Substitutions in a minibinder against a probable molybdenum cofactor guanylyltransferase

The starting design is a 93-residue minibinder that rests mainly on arginine-rich loops of its target, the probable molybdenum cofactor guanylyltransferase of Methanothermobacter thermautotrophicus. All structures and binding outcomes here are computed predictions, not measurements.

Target sequence: MSELDSVAVLCGGRGRRMGSDKGLLLMDDRPFIEIITAKLLGHFSDVLVVLRDTDQAGTYRGILDDRVRILTDELPGAGPLGGIYTALGNISGDAALFLPCDAPLVTDEFLVNMKECFRRLGDSCDAIVPWGDDGPEPLHAVYSARVRGTVEALLSKNKRRVGTLIESINSCRIAAIRLDPTLQSFRNFNRPEDLRI

Starting binder: SMTAKDLAKLMLELINFEDGDEAINIFAEVIASNGLELESKKGSFKGDEEDLQEIENYLSENWDRYKKTIKESEDPEQTAEDLMEKFLDELMQ

Predicted starting complex, target first:
Amino acid sequence: MSELDSVAVLCGGRGRRMGSDKGLLLMDDRPFIEIITAKLLGHFSDVLVVLRDTDQAGTYRGILDDRVRILTDELPGAGPLGGIYTALGNISGDAALFLPCDAPLVTDEFLVNMKECFRRLGDSCDAIVPWGDDGPEPLHAVYSARVRGTVEALLSKNKRRVGTLIESINSCRIAAIRLDPTLQSFRNFNRPEDLRI
Amino acid sequence: SMTAKDLAKLMLELINFEDGDEAINIFAEVIASNGLELESKKGSFKGDEEDLQEIENYLSENWDRYKKTIKESEDPEQTAEDLMEKFLDELMQ
């Protein structure tokens, strides 16, 4: 029985202009990425953060616990698929949970439940994707390392949507509310005012 | 130059394409054919090829969420315009 021991946070953004460095946004004076990775270290032995380049890596190294591995995107300019590709080539096991860096409210229940889903489904699914009323959550999903070849093929055809990856592989769905009844894990925050209340 | 309203109209024409990756490519090509010149309430932006790549990646990350948000909206036109204002804010920060 394989366990889900690897988790990767995608925090590279798309460049200096777009997709502000959301991992550095503050909640109660703590950067999002620090909040997220601190929680992940309580659940996973292999915690990775995927960043755009070495300048960003330098900044994050000063924030993150020494146990968190920092990776730089091996496929610059490829968007989120590049980050998925990079992480899956560097994990210690056969699959990883992925999380975005702009969802600092990820819950312990979500993490525990996703590990349980992987225990049941991991051998039969290329991905385990939460599915809510708003559709799939492809950046809160488990991907098998075996999908790296599919990612390469998609990128060679200039297809960059993570949705296209999900459509191209054996993706198993799980209701988002069964993973986290509060749905707080899936809330994205782009600006400080989004954290009101 | 293209405004949030211009981009919203383009979004609404493309959001229901069966092939979302093709729709994104067309969206970016229209921006490029207008000289990579964008305008918001905060000012003007003139981009280059690297900026176009960043735009394509931003759209690729957000396209499926845009489609869902617009589909569920009571006012798709205003919703698309709000999304494009946010897009422009990210680009011009």
């Amino acid at each position: 029985m394989s366990e889900l021991d690897s988790v990767a946070v995608l925090c590279g953004g798309r460049g200096r202009r777009m997709g502000s460095d959301k991992g550095l946004l503050l909640m109660d004076d703590r950067p999002f990425i620090e909040i997220i990775t601190a929680k992940l270290l309580g659940h996973f032995s292999d915690v990775l953060v995927v960043l755009r380049d070495t300048d960003q890596a330098g900044t994050y190294r000063g924030i993150l616990d020494d146990r968190v591995r920092i990776l730089t995107d091996e496929l610059p300019g490829a968007g989120p698929l590049g980050g998925i590709y990079t992480a899956l080539g560097n994990i210690s096991g056969d699959a990883a949970l992925f999380l975005p860096c702009d969802a600092p409210l990820v819950t312990d229940e979500f993490l525990v439940n996703m590990k349980e889903c992987f225990r049941r489904l991991g051998d039969s699914c290329d991905a385990i994707v939460p599915w809510g009323d708003d559709g799939p959550e492809p950046l809160h999903a488990v991907y098998s390392a075996r999908v790296r070849g599919t990612v390469e093929a998609l990128l060679s055809k200039n297809k960059r949507r993570v949705g296209t990856l999900i459509e191209s592989i054996n993706s198993c769905r799980i209701a988002a509310i069964r993973l986290d009844p509060t749905l707080q894990s899936f809330r994205n925050f782009n600006r400080p005012e989004d954290l009101r209340i | 130059s293209m405004t949030a309203k211009d981009l919203a109209k383009l979004m609404l024409e493309l959001i229901n394409f069966e092939d979302g990756d093709e729709a994104i490519n067309i969206f970016a090509e229209v921006i490029a054919s207008n000289g990579l010149e964008l305008e918001s309430k905060k000012g003007s932006f003139k981009g280059d090829e690297e900026d176009l790549q960043e735009i394509e990646n931003y759209l690729s990350e957000n396209w499926d969420r845009y489609k869902k948000t617009i589909k569920e909206s009571e006012d798709p036109e205003q919703t698309a315009e709000d999304l494009m204002e946010k897009f422009l804010d990210e680009l011009m920060q």

The binder's third helix runs along the site, with Glu54 hydrogen bonding to the backbone of target Arg17 and Met18, and Ser60 lying against target Arg160 and Arg161. Its second helix also meets Arg161, and its fourth reaches target Met18. Every numbered arginine below belongs to the target. Each candidate is made from the template, the best design so far, and compared with it.

What happens with alanine in place of Gly20, which grazes Arg161, and threonine in place of Ser40, a loop residue without steady target contact? The candidate ranks higher and becomes the template. Ala20 rests against Arg161, while Thr40 stays off the interface. The added methyl group may improve packing and steady the second helix, though neither substitution is tested alone.

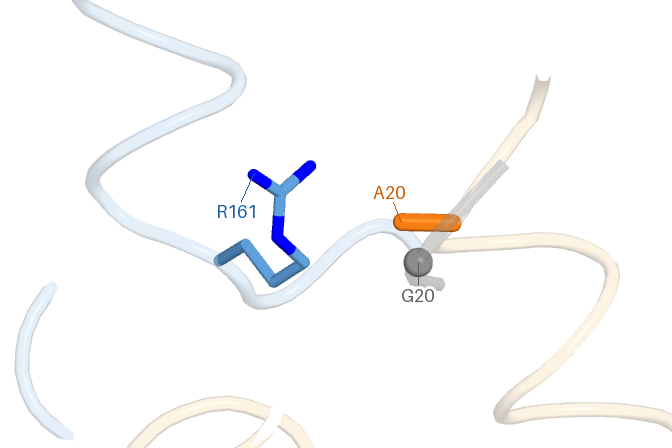
Alanine in place of Gly20 beside Arg161, with the old residue gray, the new one orange and target residues blue. In every panel, a dashed line is a polar contact in that particular model; the text goes by what most predictions agree on, which may be fewer bonds.

Binder Phe45 lies against Arg17, while Glu61 pairs with Arg14 and touches target Pro80. How does a candidate fare with tyrosine in place of Phe45 and aspartate in place of Glu61? It ranks slightly lower. Both positions keep their contacts and Tyr45 adds a hydrogen bond to Arg17, so the dip has no evident cause there.

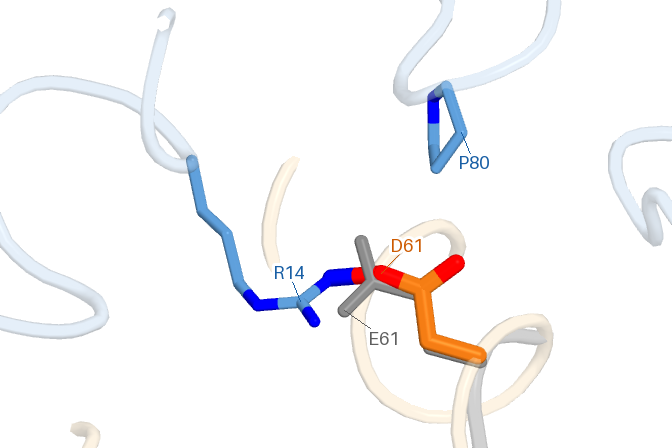
Aspartate in place of Glu61, with target Arg14 and Pro80.

What if aspartate in place of Glu61, the partner of Arg14, comes with glutamate in place of Lys9, off the interface in the first helix? This candidate is predicted to bind far worse, and cannot be placed reliably on the target. The charge reversal might disturb the binder itself, but no contacts are available to support that idea.

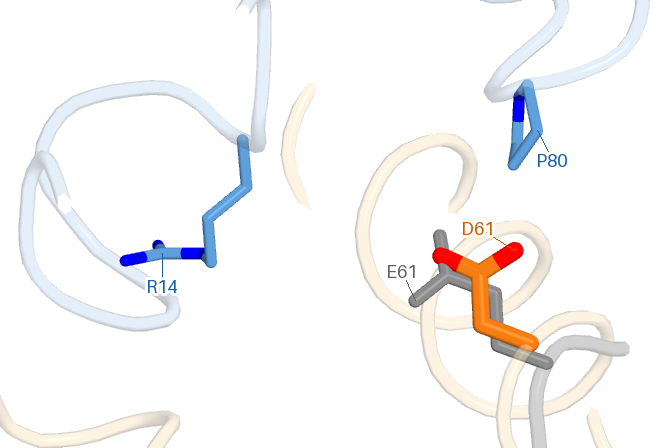
Aspartate in place of Glu61, near target Arg14 and Pro80.

What follows from glutamine in place of Phe45, against Arg17, and tyrosine in place of Ser60, against Arg160 and Arg161? The result is a far poorer predicted binder whose position is uncertain. A bulky ring may fit poorly where serine sits, and losing the aromatic surface beside Arg17 could also matter.

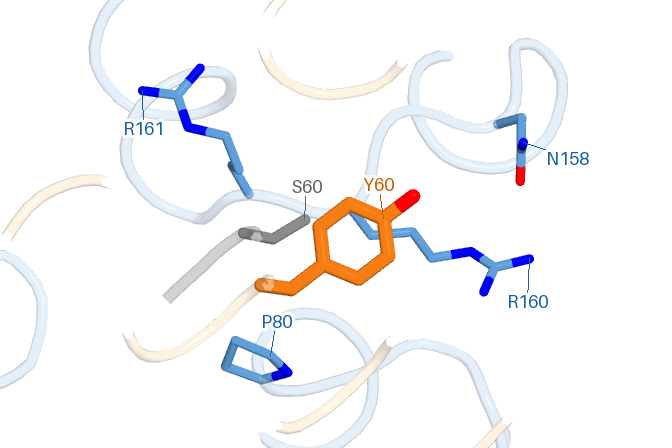
Tyrosine in place of Ser60, with target Pro80, Asn158, Arg160 and Arg161.

Binder Glu56 forms a salt bridge with Arg160 and a hydrogen bond with target Asn158. What does glutamine in its place do? It is predicted to stabilize the complex slightly, and joins the template. Gln56 only brushes those partners, but binder Asp21 and Asn25 gain hydrogen bonds to their backbones. Removing the charge may let this target loop settle against the second helix.

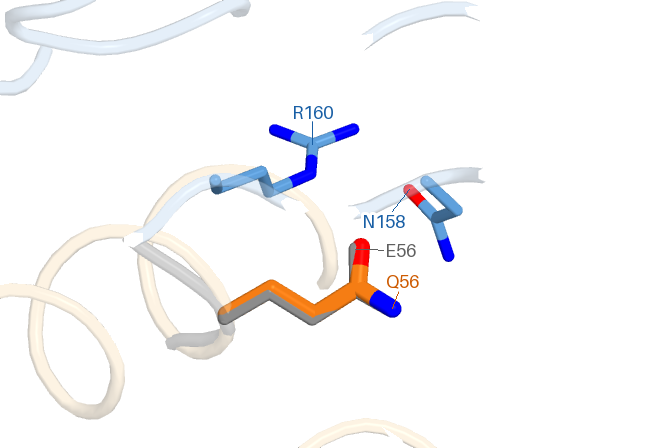
Glutamine in place of Glu56, with target Asn158 and Arg160.

Does aspartate in place of Glu72, a third-helix residue with no lasting target contact, make a difference? The ranking is about the same, and the template stands. Asp72 also stays clear of the target and keeps the charge, which probably explains the tolerance.

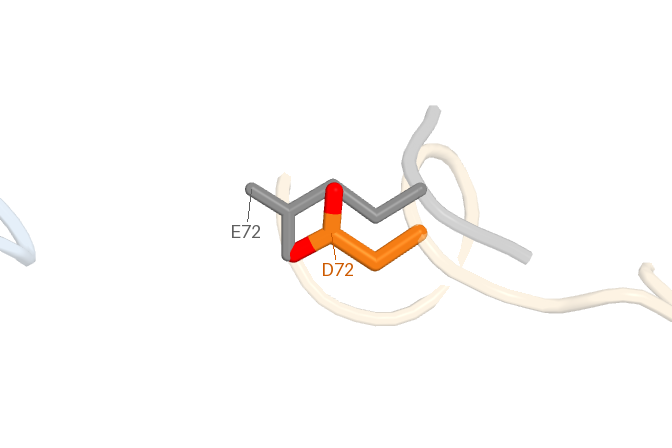
Aspartate in place of Glu72, with no target residue close enough to draw.

What about leucine in place of both Gln56, which brushes target Asn158 and Arg160, and Phe87, which rests on target Met18? Predicted binding is essentially unchanged, and neither is kept. Leu56 lies against Arg160, while Leu87 scarcely reaches the methionine. A packing gain may offset a loss, or both may matter little.

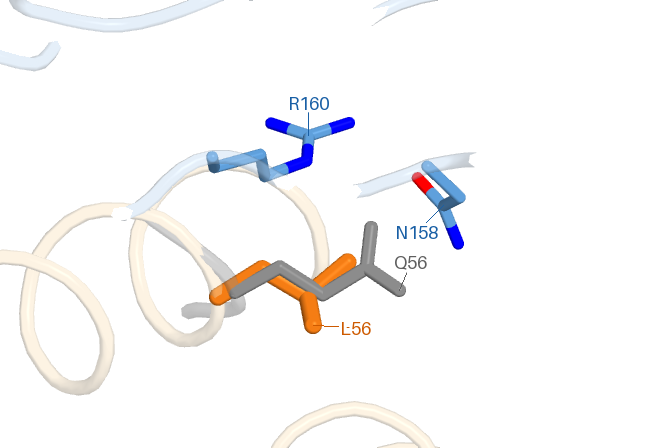
Leucine in place of Gln56, with target Asn158 and Arg160.

In the template, Glu54 hydrogen bonds to the backbone of target Arg16, Arg17 and Met18, and Ser60 touches Arg160 and Arg161. What comes of arginine in place of Glu54 and tyrosine in place of Ser60? The candidate ranks far lower, with no dependable bound arrangement. A carboxylate suits backbone NH groups in a positive loop, whereas arginine would likely be repelled. The tyrosine could also account for the drop.

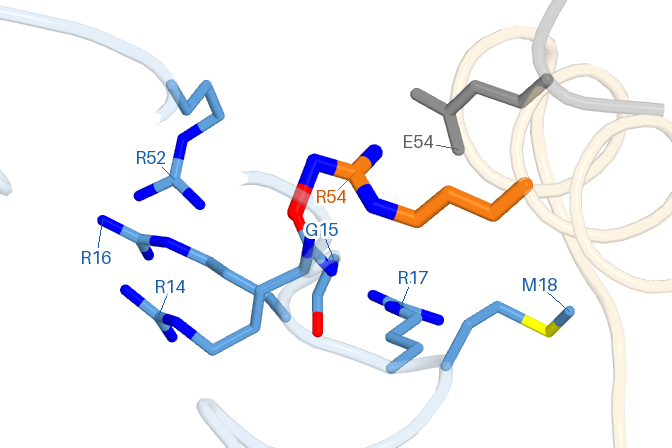
Arginine in place of Glu54, with target Arg14 through Met18 and Arg52.

Binder Asn57 hydrogen bonds to Arg160 and the backbone of target Gly77, while Glu90 skims target Arg17 through Gly19. How does aspartate in place of each perform? The pair is predicted to destabilize the complex greatly. Asp57 forms a salt bridge with Arg160 but loses the backbone bond, and Asp90 engages Arg191 and the backbone of target Gly19. The new charge pairs apparently cannot make up for what is lost.

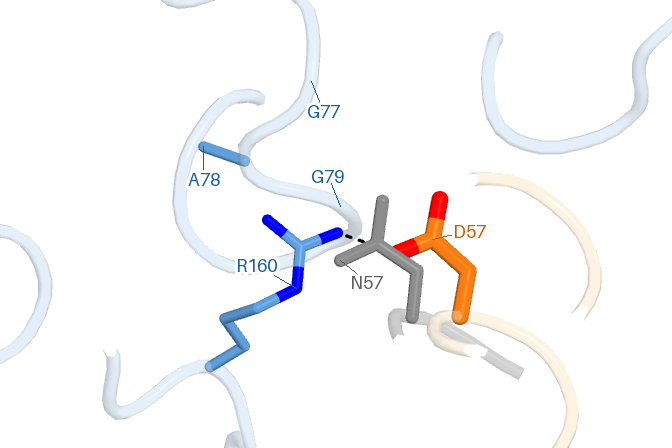
Aspartate in place of Asn57, with target Gly77, Ala78, Gly79 and Arg160.

What is the effect of glutamate in place of Asp51, which pairs with Arg16 and Arg17, and glycine in place of Tyr58, which lies on target Arg14 and Met18? The candidate is predicted to bind worse. Glu51 makes no steady contact, Gly58 hardly reaches Arg14, and binder Phe45 leaves Arg17. Lost salt bridges, lost packing and a more flexible helix could all contribute.

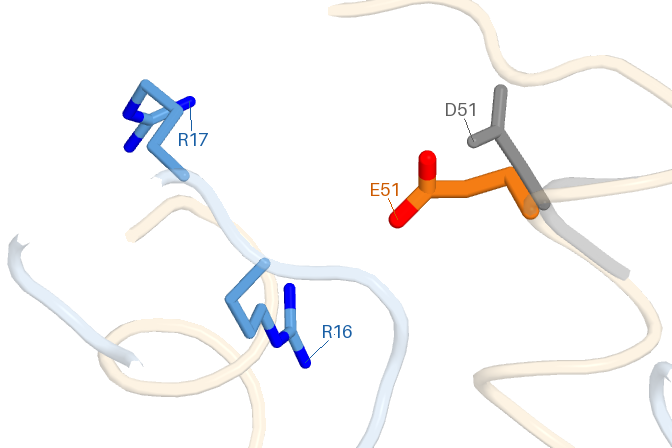
Glutamate in place of Asp51, with target Arg16 and Arg17.

What does aspartate in place of Glu61, the salt-bridge partner of Arg14, do alone? It ranks about level with the template and is not adopted. Asp61 touches target Pro80 and gives up the bridge, which therefore seems dispensable. This points toward its earlier companions, binder Tyr45 and Glu9, as causes of those declines, although the template has since changed.

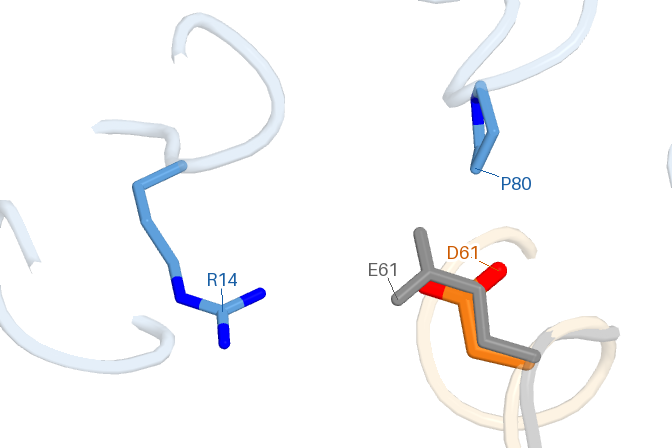
Aspartate in place of Glu61, beside target Arg14 and Pro80.

How does the complex respond to glutamate in place of Ser60, which lies against Arg160 and Arg161? The candidate is a far poorer predicted binder. Glu60 keeps both contacts and adds a salt bridge to Arg160, but binder Asn25 loses its hydrogen bonds to target Asn158. The longer side chain may displace this loop despite the complementary charge.

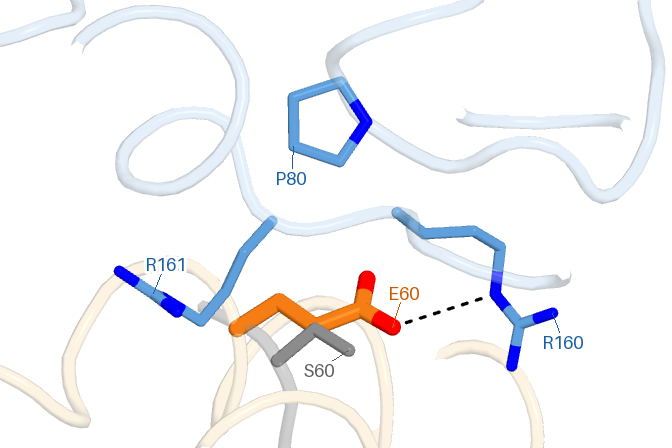
Glutamate in place of Ser60, with target Pro80, Arg160 and Arg161.

What happens with aspartate in place of both Glu61, paired with Arg14, and Gln53, which lightly contacts target Gly77 and Arg160? Predicted binding hardly moves, so the template stays. Asp53 pairs with Arg160 and Asp61 touches target Pro80, but binder Asp21 and Asn25 lose bonds to the target backbone, perhaps cancelling any gain.

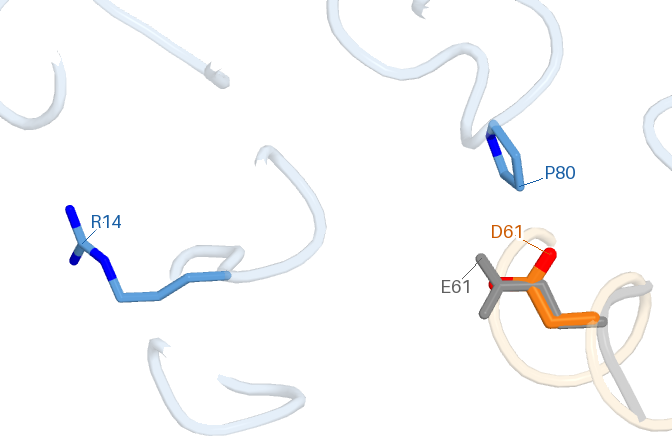
Aspartate in place of Glu61, shown with target Arg14 and Pro80.

Binder Asn57 rests on target Gly79 while bonding to target Gly77 and Arg160. What does aspartate in its place do alone? The candidate ranks far lower. Asp57 pairs with Arg160 and leans on Arg14 but leaves both glycines. Unlike asparagine, a carboxylate cannot donate a hydrogen bond to a backbone carbonyl, which may explain both declines involving Asp57.

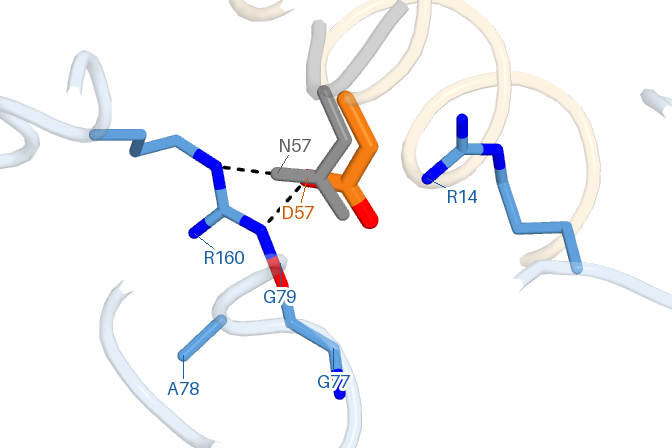
Aspartate in place of Asn57, with target Arg14, Gly77 through Gly79 and Arg160.

What results from lysine in place of Ile26 in the second helix and valine in place of Thr79 in the fourth, both off the interface? The candidate is predicted to bind better and becomes the template. Neither new residue steadily touches the target, so contacts do not explain the gain. Either might favor the binder's own fold.

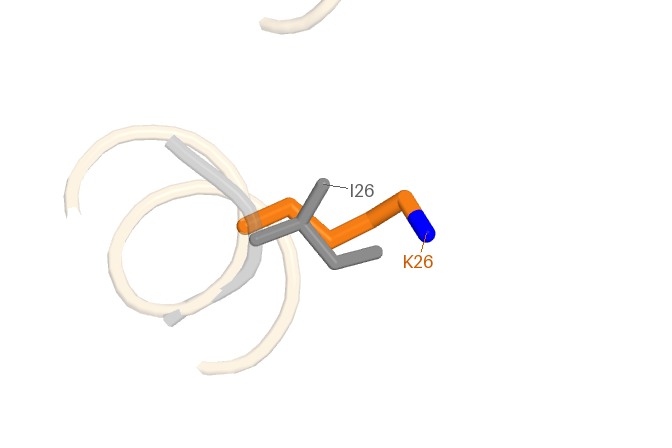
Lysine in place of Ile26, with no target residue near enough to draw.

Binder Glu61 meets target Arg14 and Pro80, and Glu90 skims target Arg17 through Gly19. How does aspartate in place of each fare? The candidate ranks about the same and is not kept. Asp61 retains only the proline contact, while Asp90 again engages target Gly19 and Arg191, apparently for little net benefit.

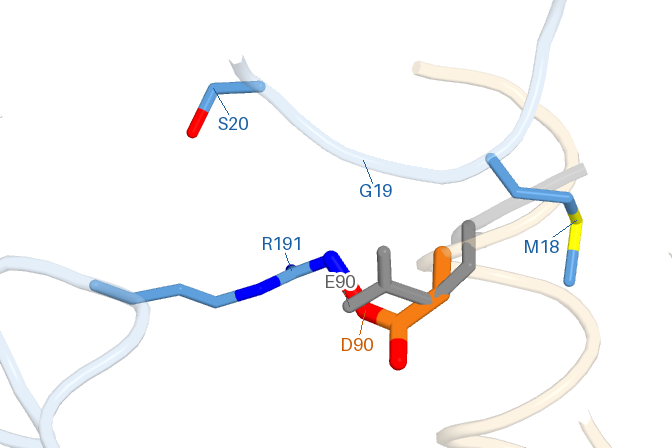
Aspartate in place of Glu90, with target Met18, Gly19, Ser20 and Arg191.

What about aspartate in place of Gln53, grazing target Gly77 and Arg160, with tyrosine in place of Ser60, against Arg160 and Arg161? This pair is predicted to destabilize the complex greatly. Asp53 finds no lasting partner, and although Tyr60 touches both arginines, binder Asp21 loses its salt bridge and Ile24 its packing with Arg161. Since Asp53 is tolerated earlier, crowding by the ring is the likelier cause.

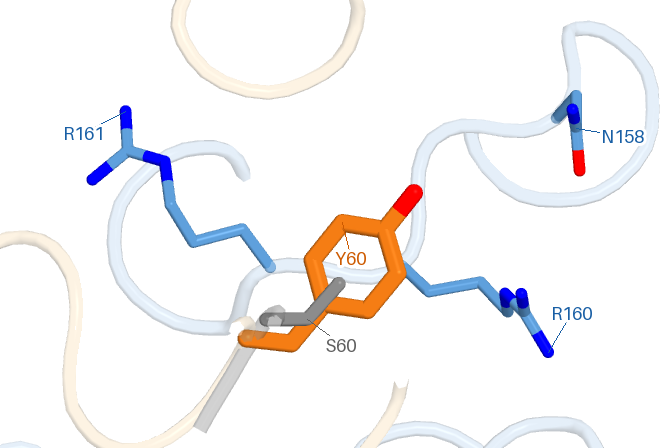
Tyrosine in place of Ser60, with target Asn158, Arg160 and Arg161.

What follows from tryptophan in place of Asn57, bonded to target Gly77 and Arg160, and serine in place of the terminal Gln93, which brushes target Arg17, Gly19 and Ser20? The candidate ranks lower. Trp57 lies across target Gly13, Arg14, Gly79 and Pro80, while Ser93 remains peripheral. The added packing seems not to replace asparagine's hydrogen bonds.

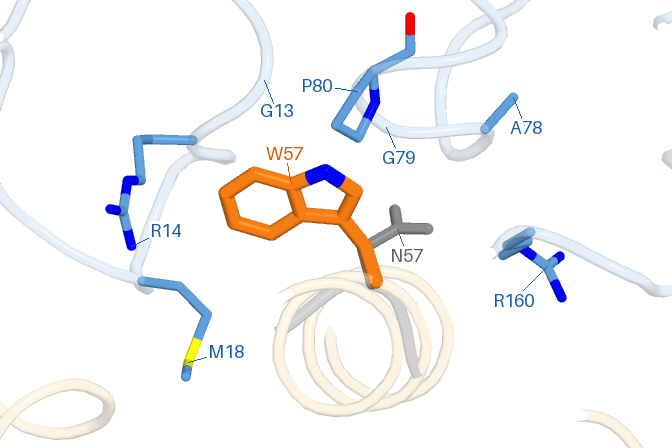
Tryptophan in place of Asn57, with target residues including Gly13, Arg14, Gly79 and Pro80.

The best design carries Ala20, Lys26, Thr40, Gln56 and Val79. It ranks far higher than the start, and its interface is predicted with moderate confidence.

Final binder: SMTAKDLAKLMLELINFEDADEAINKFAEVIASNGLELETKKGSFKGDEEDLQEIQNYLSENWDRYKKTIKESEDPEQVAEDLMEKFLDELMQ

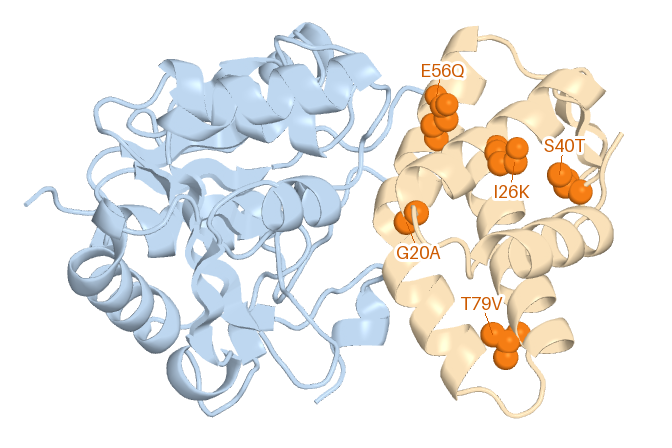
The final complex, with the target pale blue, the binder pale orange and substituted side chains as orange spheres.

The predictions favor precisely placed acids on the binder: Glu54 at the backbone of target Arg16 through Met18, Asp48, Glu50 and Asp51 at that loop's arginines, and Asp21 and Asp64 at Arg161. Binder Phe45 covers Arg17, while Tyr58, Phe87 and Leu91 give target Met18 hydrophobic surroundings. None of these is tested alone.

Single substitutions favor a small serine at binder position 60, an asparagine amide at 57 and, slightly, a neutral residue at 56. Alanine at 20 and the changes away from the interface are supported only in pairs. The predictions argue against larger side chains at 60, aspartate at 57 and, less conclusively, tryptophan at 57, glycine at 58 or charge reversal at 9 or 54. Even on this arginine-rich surface, an extra salt bridge appears a poor trade for close fit and backbone hydrogen bonds.